# Substitutions at the interface between a nanobody and SdhE

Target, FAD assembly factor SdhE from Betaproteobacteria: MHADAPFRDTSVGDPSLEGLDGARALDERQHSRIRWRSRRGLLENDLFIQRFFQRHGEHLTVAHARGIYALMDLADNDLLDLLLERRDVPVTDHQDEARLVLALLRQS

Starting binder, a nanobody (VHH): QLQLVESGGGLVQAGGSMRLSCAASRNIADFEVGWHRQAPGKQRELVAKILLSSTYYADSVKGRFTISRDNTKNTVYLQMNSLKVEDTAVYYCAAYDYMEGQEYWGQGTQVTVSS

Computed backbone of the complex, before any changes:
């Protein structure tokens, strides 16, 4: 997934979401990409994320994906603080989408 | 429980406009809300959805219909312009609560477009 390949690494986000209606359901490629990008390395985060996809994975929209990518840009400890309700979502272009997703991630 | 009540349907001439309302009995700000329609003898089809400020439209209505919401009134609207005879259907409001995994439907409102 580096510059040597014929494709650039797009793990920071998903360009295929640009310009789409937010309430539109994800297609199969978009769904697979976001699951891959949402893997962390901190076990506590990965347990929250796994449960989230088990519950909601078949109902995700472009708006949810934008929220997920905004949260996945955070460092592991910052994300964990959000999941543990120690702080609120920072200001971002997709703050409302991130808050929607965070509420779903926080479910026990 | 959540109750959804549609209003605003009726008879309209082709080329005309109509606005449907879906009033919810409680806060639906975080729900996915959509309009579906069912013409006689056909399957129910999605027309438009809104989630937060984001929208989606079926190709058959894109550019003619606009979905919007007013969270202070717990109400979602469907503005229908340039109506065609083929838009004739019963229009249903539906809401999905992601937190509970629960879907809710209204009773429907008839829209009839005459030539």
């Amino acid at each position: 997934m580096h510059a040597d390949a014929p494709f650039r690494d797009t793990s920071v986000g998903d360009p295929s979401l640009e310009g789409l209606d937010g309430a539109r359901a994800l297609d199969e490629r978009q769904h697979s990409r976001i699951r891959w990008r949402s893997r962390r390395g901190l076990l506590e985060n990965d347990l929250f994320i796994q449960r989230f996809f088990q519950r909601h994975g078949e109902h995700l929209t472009v708006a949810h994906a934008r929220g997920i990518y905004a949260l996945m840009d955070l460092a592991d400890n910052d994300l964990l603080d959000l999941l543990l309700e120690r702080r609120d979502v920072p200001v971002t272009d997709h703050q409302d989408e991130a808050r929607l997703v965070l509420a779903l991630l926080r479910q026990s | 429980q959540l109750q959804l009540v549609e209003s605003g349907g009726g008879l309209v001439q082709a080329g005309g406009s109509m606005r449907l309302s879906c009033a919810a009995s409680r806060n639906i700000a975080d729900f996915e809300v959509g309009w579906h329609r069912q013409a006689p003898g056909k399957q129910r089809e999605l027309v438009a959805k809104i989630l937060l400020s984001s929208t989606y439209y079926a190709d058959s209505v894109k550019g003619r219909f606009t979905i919007s919401r007013d969270n202070t009134k717990n109400t979602v609207y469907l503005q229908m312009n340039s109506l065609k005879v083929e838009d004739t259907a019963v229009y249903y409001c539906a809401a999905y609560d992601y937190m509970e995994g629960q879907e809710y439907w209204g009773q429907g409102t008839q829209v009839t477009v005459s030539s």

Residues are numbered sequentially along each chain, not by an antibody scheme. The site on the target includes a loop from Asp21 to Ala25, a histidine-rich stretch from Arg55 to His64, and a helical surface carrying Asp96, Glu97, Leu100, Ala103 and Leu104, with Gln107 just beyond. The nanobody's second complementarity-determining region (CDR2) meets the loop and the helix around target Leu100, while CDR3 reaches from the histidines to target Gln107.

None of these binders has been made or tested, and both the structures and the binding effects are predictions. Each candidate carries one substitution and is compared with the parent, meaning the best design so far.

## Where the binder meets the histidines and the helix

The first candidate carries p.Tyr96Leu in CDR3 and is predicted to destabilize the complex greatly. In the parent, Tyr96 rests against target His59. The leucine variant has no reliable modelled pose, so its contacts are unknown. A shorter, branched side chain may be a poor replacement for a flat ring against a histidine. Tyr96 stays.

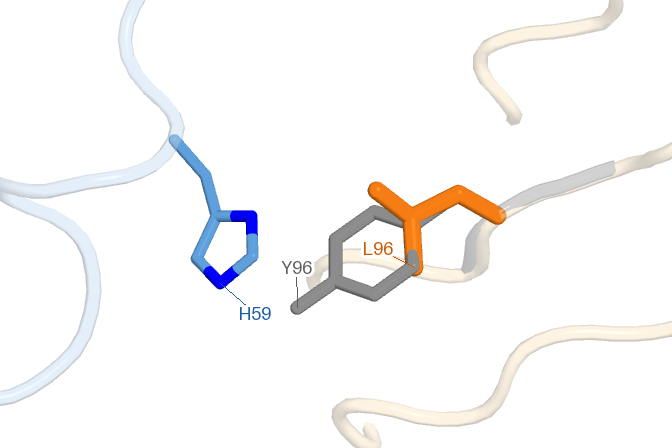
The p.Tyr96Leu variant is laid onto the parent's pose near target His59, with the old side chain in gray, the new one in orange and the target in blue. The close-ups each come from a single predicted structure, whose polar contacts are dashed; the discussion ignores those that don't recur across predictions.

With p.Leu51Tyr in CDR2, predicted affinity is far lower. Leu51 makes a nonpolar contact with target Leu100, whereas the tyrosine variant cannot be placed on the target with confidence. A plausible reading is that a larger ring with a polar tip does not fit where the leucines meet. The parent is unchanged.

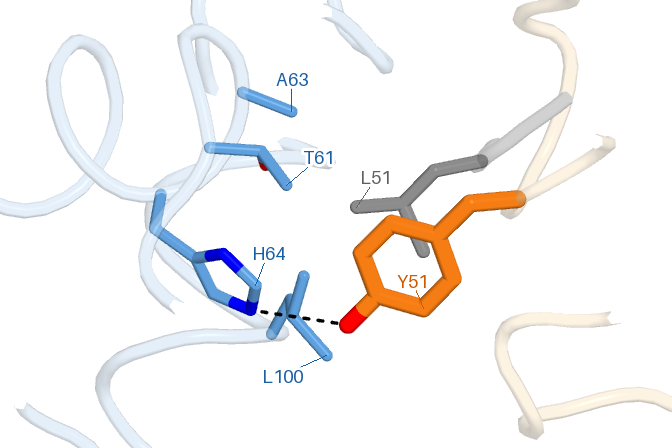
The p.Leu51Tyr substitution is shown with target Thr61, Ala63, His64 and Leu100.

Back in CDR3, p.Tyr98Phe is predicted to be neutral. Tyr98 lies against target His59, His64 and Leu104 and hydrogen-bonds to the His59 backbone. Phenylalanine keeps the packing but loses that bond, while its own backbone bonds to target His56 and binder Asp30 gains contact with target Leu100. The hydroxyl appears dispensable, or else the new contacts offset its loss. The parent keeps tyrosine.

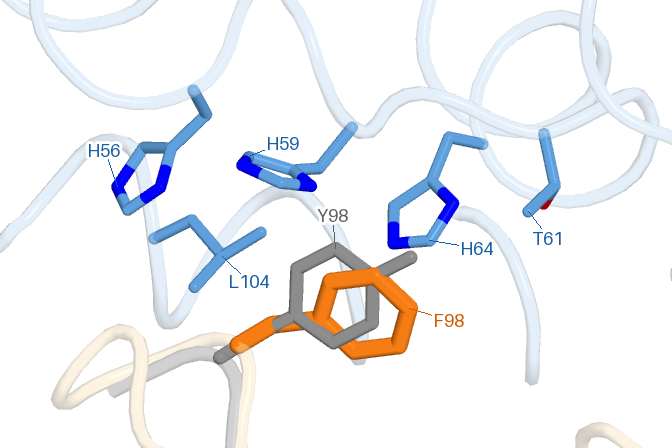
The p.Tyr98Phe substitution is shown with target His56, His59, Thr61, His64 and Leu104.

At the same position, p.Tyr98Gly is predicted to be deleterious and is set aside. Glycine removes the side chain that lies against the target's histidines and Leu104, and no dependable pose emerges. It also makes a backbone more flexible, which could raise the cost of ordering CDR3.

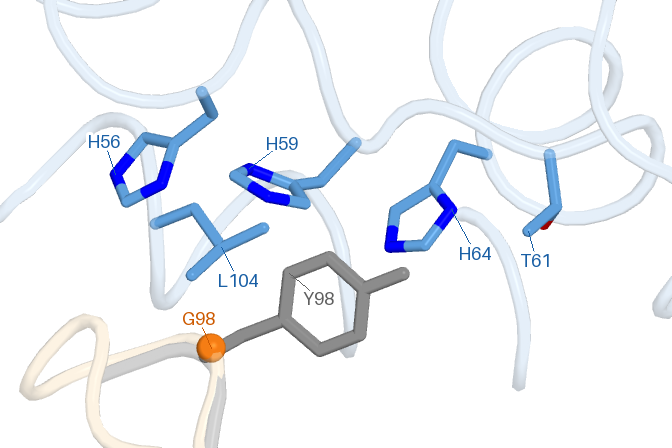
The p.Tyr98Gly substitution is shown with target His56, His59, Thr61, His64 and Leu104.

The p.Tyr98Ala candidate has much lower predicted affinity than the parent. Its pose is also uncertain, and a methyl group is unlikely to span the surface that tyrosine covers. The contacts cannot explain why alanine costs more than glycine. Together, the variants suggest that the ring is the important part of Tyr98, which is retained.

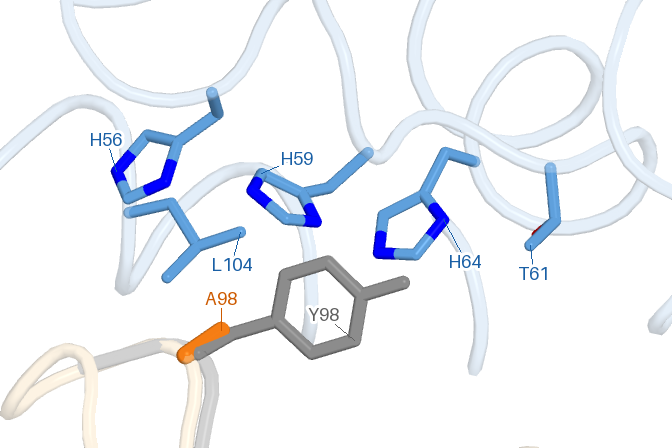
The p.Tyr98Ala variant is laid onto the parent's pose near target His56, His59, Thr61, His64 and Leu104.

## Around the target loop from Asp21 to Ala25

In CDR2, p.Tyr56Arg is predicted to be strongly deleterious. Tyr56 lies along target Asp21, Ala23 and Arg24, and the variant yields no trustworthy pose to compare. Because this loop carries both charges, an arginine attracted to Asp21 might also be repelled by Arg24. The starting design remains the parent.

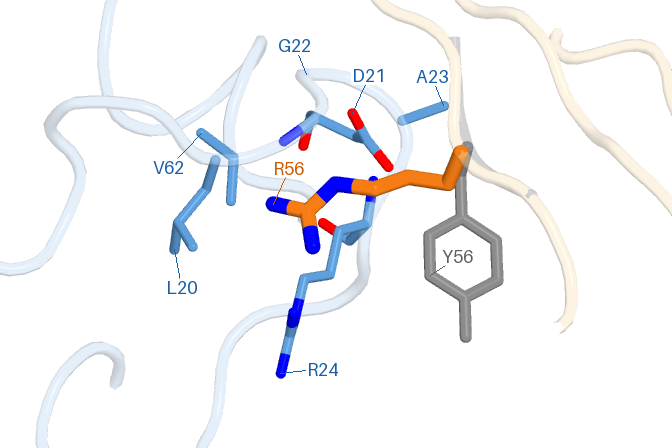
The p.Tyr56Arg variant is laid onto the parent's pose near target Leu20 to Arg24 and Val62.

In CDR1, p.Glu32Leu is predicted to stabilize the complex. Glu32 only grazes target Thr61, and Leu32 only grazes target Ala23, so direct contacts explain little. One possibility is that binding partly shields the glutamate from water without offering it a charged partner, a penalty that leucine would avoid. This candidate becomes the parent.

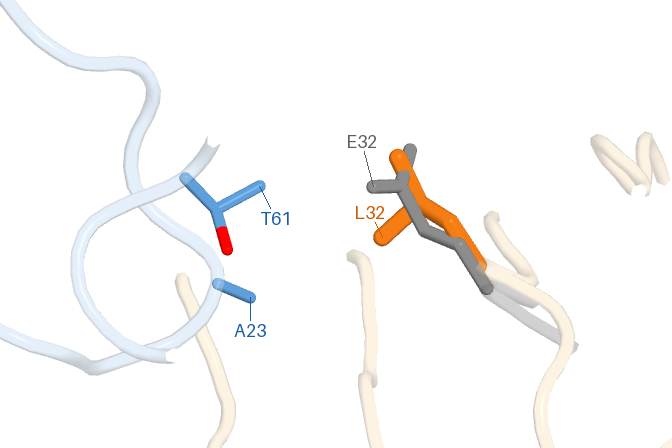
The p.Glu32Leu substitution is shown with target Ala23 and Thr61.

Made on the Leu32 parent, p.Tyr56Arg lowers predicted affinity. This time the contacts can be read: Arg56 forms a salt bridge with target Asp21 but lies against target Arg24, bringing like charges together. Tyrosine's packing against target Asp21 and Ala23 is gone. Repulsion, perhaps together with lost packing, seems to outweigh the salt bridge, so Tyr56 stays.

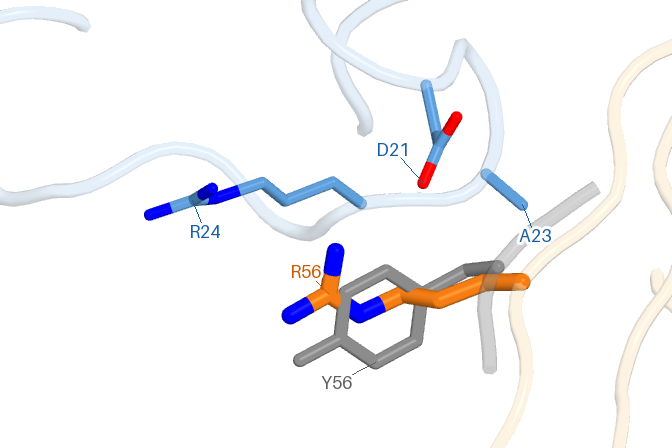
The p.Tyr56Arg substitution is shown with target Asp21, Ala23 and Arg24.

One position earlier in CDR2, p.Thr55Tyr is predicted to destabilize the complex. Thr55 has a backbone-to-backbone hydrogen bond with target Ala23 in the starting design, but in the current parent it merely brushes target Asp21, Gly22 and Ala23. Tyrosine touches the same residues just as lightly, so the contacts do not account for the loss. The substitution is dropped.

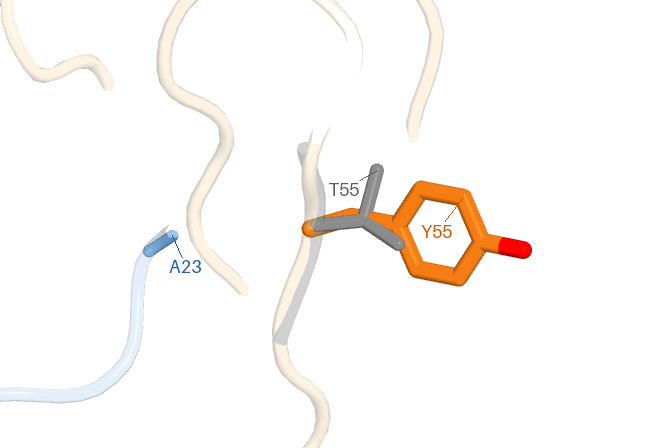
The p.Thr55Tyr substitution is shown with target Ala23.

Predicted affinity is about the same with p.Tyr56Asn. Asparagine maintains the packing against target Ala23 and Arg24 and replaces tyrosine's packing against target Asp21 with a hydrogen bond. A small, uncharged amide apparently serves this polar loop as well as a ring does. With no clear gain, the parent is kept.

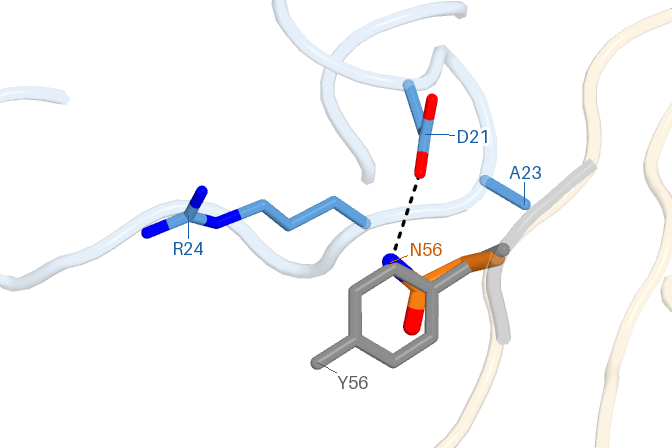
The p.Tyr56Asn substitution is shown with target Asp21, Ala23 and Arg24.

## The CDR1 and CDR2 side of the interface

The CDR1 substitution p.Ala29Arg is predicted to be beneficial. Neither alanine nor arginine makes a lasting contact with the target, so the contacts offer no explanation. Arginine could act through longer-range electrostatics or through the shape of CDR1, but both ideas are conjecture. The new parent carries Arg29 and Leu32.

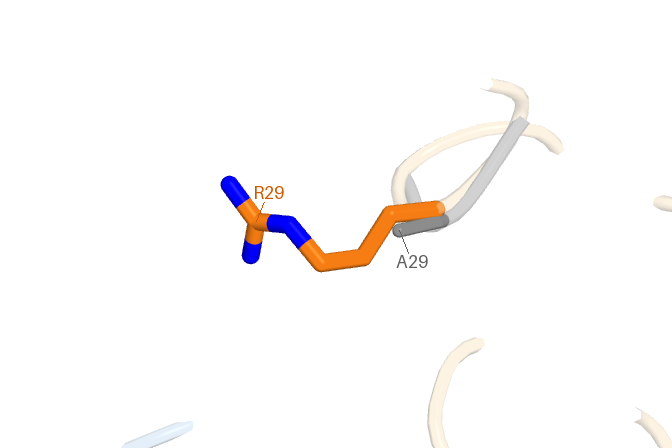
The p.Ala29Arg substitution is shown with no target residue near enough to draw.

Beside it, p.Asp30Asn gives lower predicted affinity. Asp30 sits against target Leu100 in this parent, and asparagine does the same. The side chains are close in size and shape, so the difference may lie in charge or in hydrogen bonding within the binder, although the interface contacts reveal no cause. Asp30 is retained.

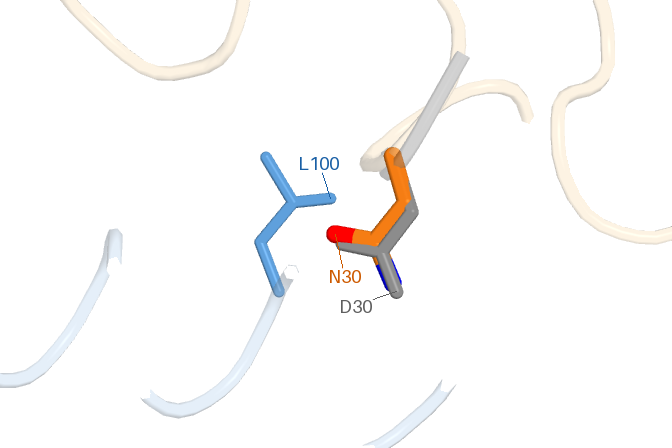
The p.Asp30Asn substitution is shown with target Leu100.

In CDR2, p.Leu52Tyr is predicted to destabilize the complex severely. Leu52 fits against target Asp96, Glu97 and Leu100, whereas tyrosine keeps only the Leu100 contact. The losses spread: binder Asp30 leaves target Leu100, and binder Leu51 loses the contact it has with target Thr61 in this parent. The bulkier ring probably pushes this part of the binder out of place, which shows why a substitution's neighbours are worth inspecting too. Leu52 stays.

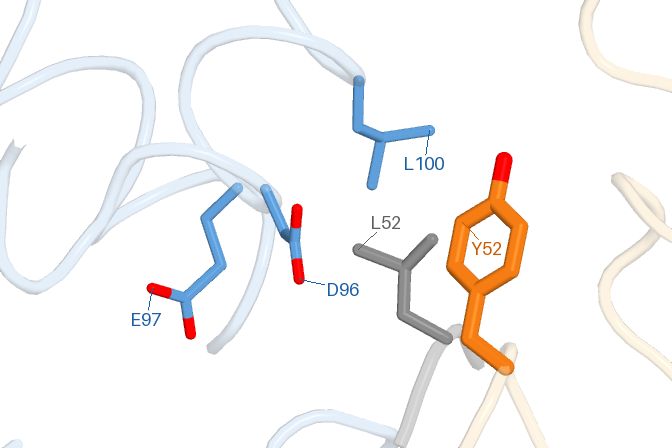
The p.Leu52Tyr substitution is shown with target Asp96, Glu97 and Leu100.

For p.Thr55Leu, predicted affinity is far lower, and the parent is unchanged. Both threonine and leucine only skim target Asp21, Gly22 and Ala23, again leaving the result unexplained by contacts. Since tyrosine is also disfavored here, the small, beta-branched threonine may help CDR2 hold a shape that suits the target loop.

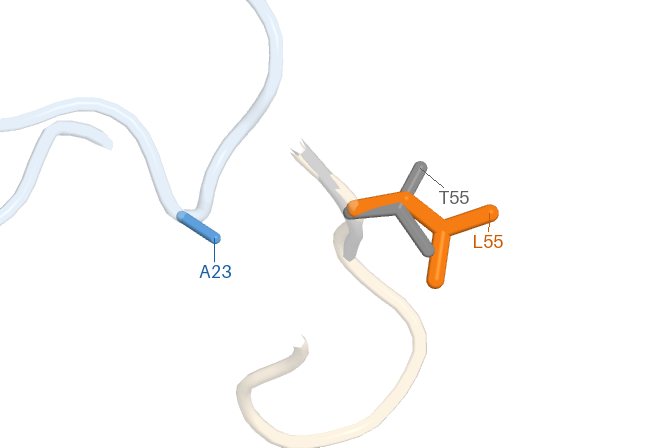
The p.Thr55Leu substitution is shown with target Ala23.

The p.Tyr56Phe substitution is predicted to be neutral and is not carried forward. Phenylalanine covers target Asp21, Ala23 and Arg24 just as tyrosine does, suggesting that the hydroxyl adds little. Tyrosine, phenylalanine and asparagine all fare similarly, so avoiding positive charge seems to matter more here than having a particular shape.

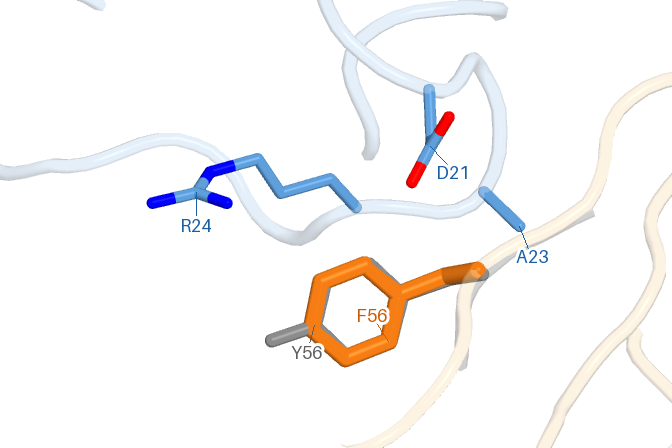
The p.Tyr56Phe substitution is shown with target Asp21, Ala23 and Arg24.

## CDR3 and the target's histidine-rich stretch

With p.Gly101Gln in CDR3, predicted affinity is higher. Gly101 has no persistent contact with the target, whereas glutamine hydrogen-bonds to the backbone of target Arg55 and rests against target His56. Its length and amide tip probably let it extend the interface to a surface that glycine cannot reach. Gln101 joins Arg29 and Leu32 in the parent.

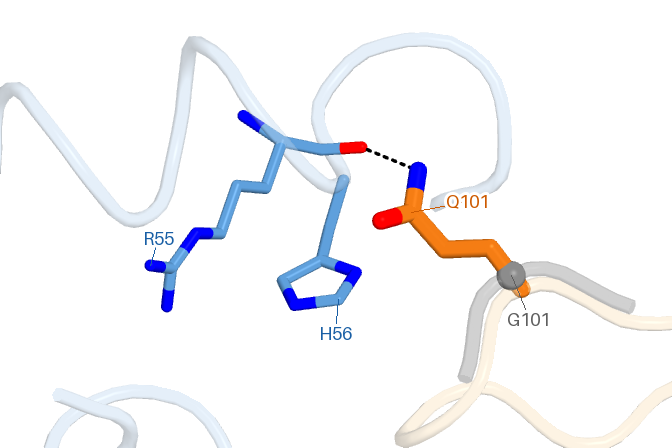
The p.Gly101Gln substitution is shown with target Arg55 and His56.

At that position, p.Gln101Glu leaves predicted affinity essentially unchanged. Glutamate lies against target Arg55 and His56 and forms a salt bridge with Arg55, but the hydrogen bond to the target backbone is lost. A carboxylate cannot donate a hydrogen bond as an amide can, and the exchange appears roughly even. The parent keeps Gln101.

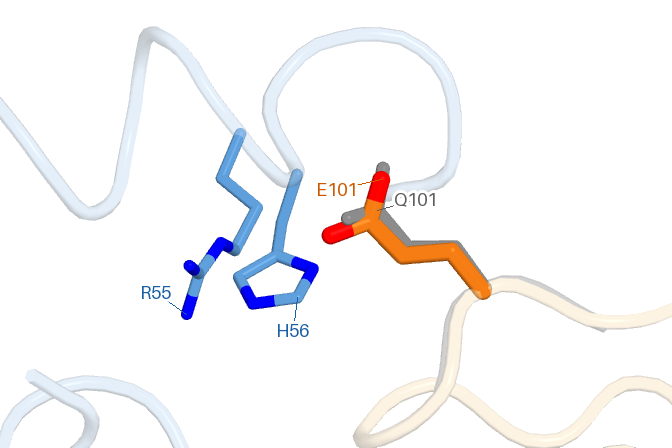
The p.Gln101Glu substitution is shown with target Arg55 and His56.

## The whole interface

The best design overall combines p.Ala29Arg, p.Glu32Leu and p.Gly101Gln. Its predicted affinity is far higher than that of the starting design, and its interface is modelled with confidence.

Final binder: QLQLVESGGGLVQAGGSMRLSCAASRNIRDFLVGWHRQAPGKQRELVAKILLSSTYYADSVKGRFTISRDNTKNTVYLQMNSLKVEDTAVYYCAAYDYMEQQEYWGQGTQVTVSS

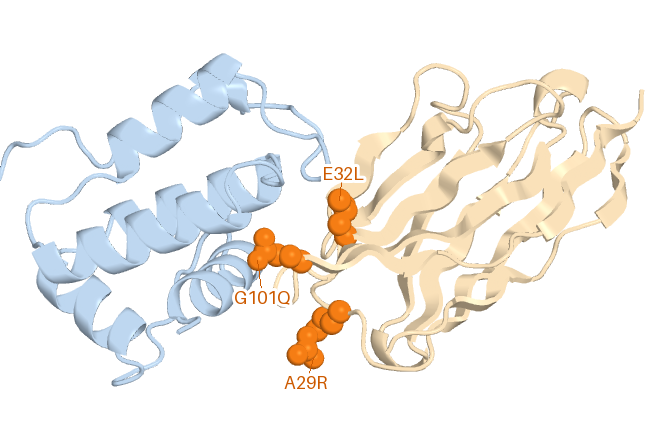
The final complex is shown with the target in pale blue, the binder in pale orange and the side chains that differ from the start as orange spheres.

Against the target's histidines, the predictions favor aromatic rings in CDR3: tyrosine at binder position 96, and tyrosine or phenylalanine at 98. At position 101 they favor a long polar side chain, glutamine or glutamate, that reaches target Arg55 and His56. Around target Leu100, they prefer leucine to the bulkier tyrosine at binder positions 51 and 52.

Along the target loop, the predictions favor threonine at binder position 55 and an uncharged residue at 56, whether tyrosine, phenylalanine or asparagine. Binder Lys49 and Ser54 also meet this loop, and binder Met99 meets target Leu104 and Gln107, but no candidate varies them. In CDR1, Arg29, Asp30 and Leu32 are preferred for reasons that the contacts leave open.

The changes to avoid, by these predictions, are removing the ring at binder position 96 or 98, enlarging 51, 52 or 55, replacing Asp30 with asparagine, and placing arginine at 56 beside target Arg24.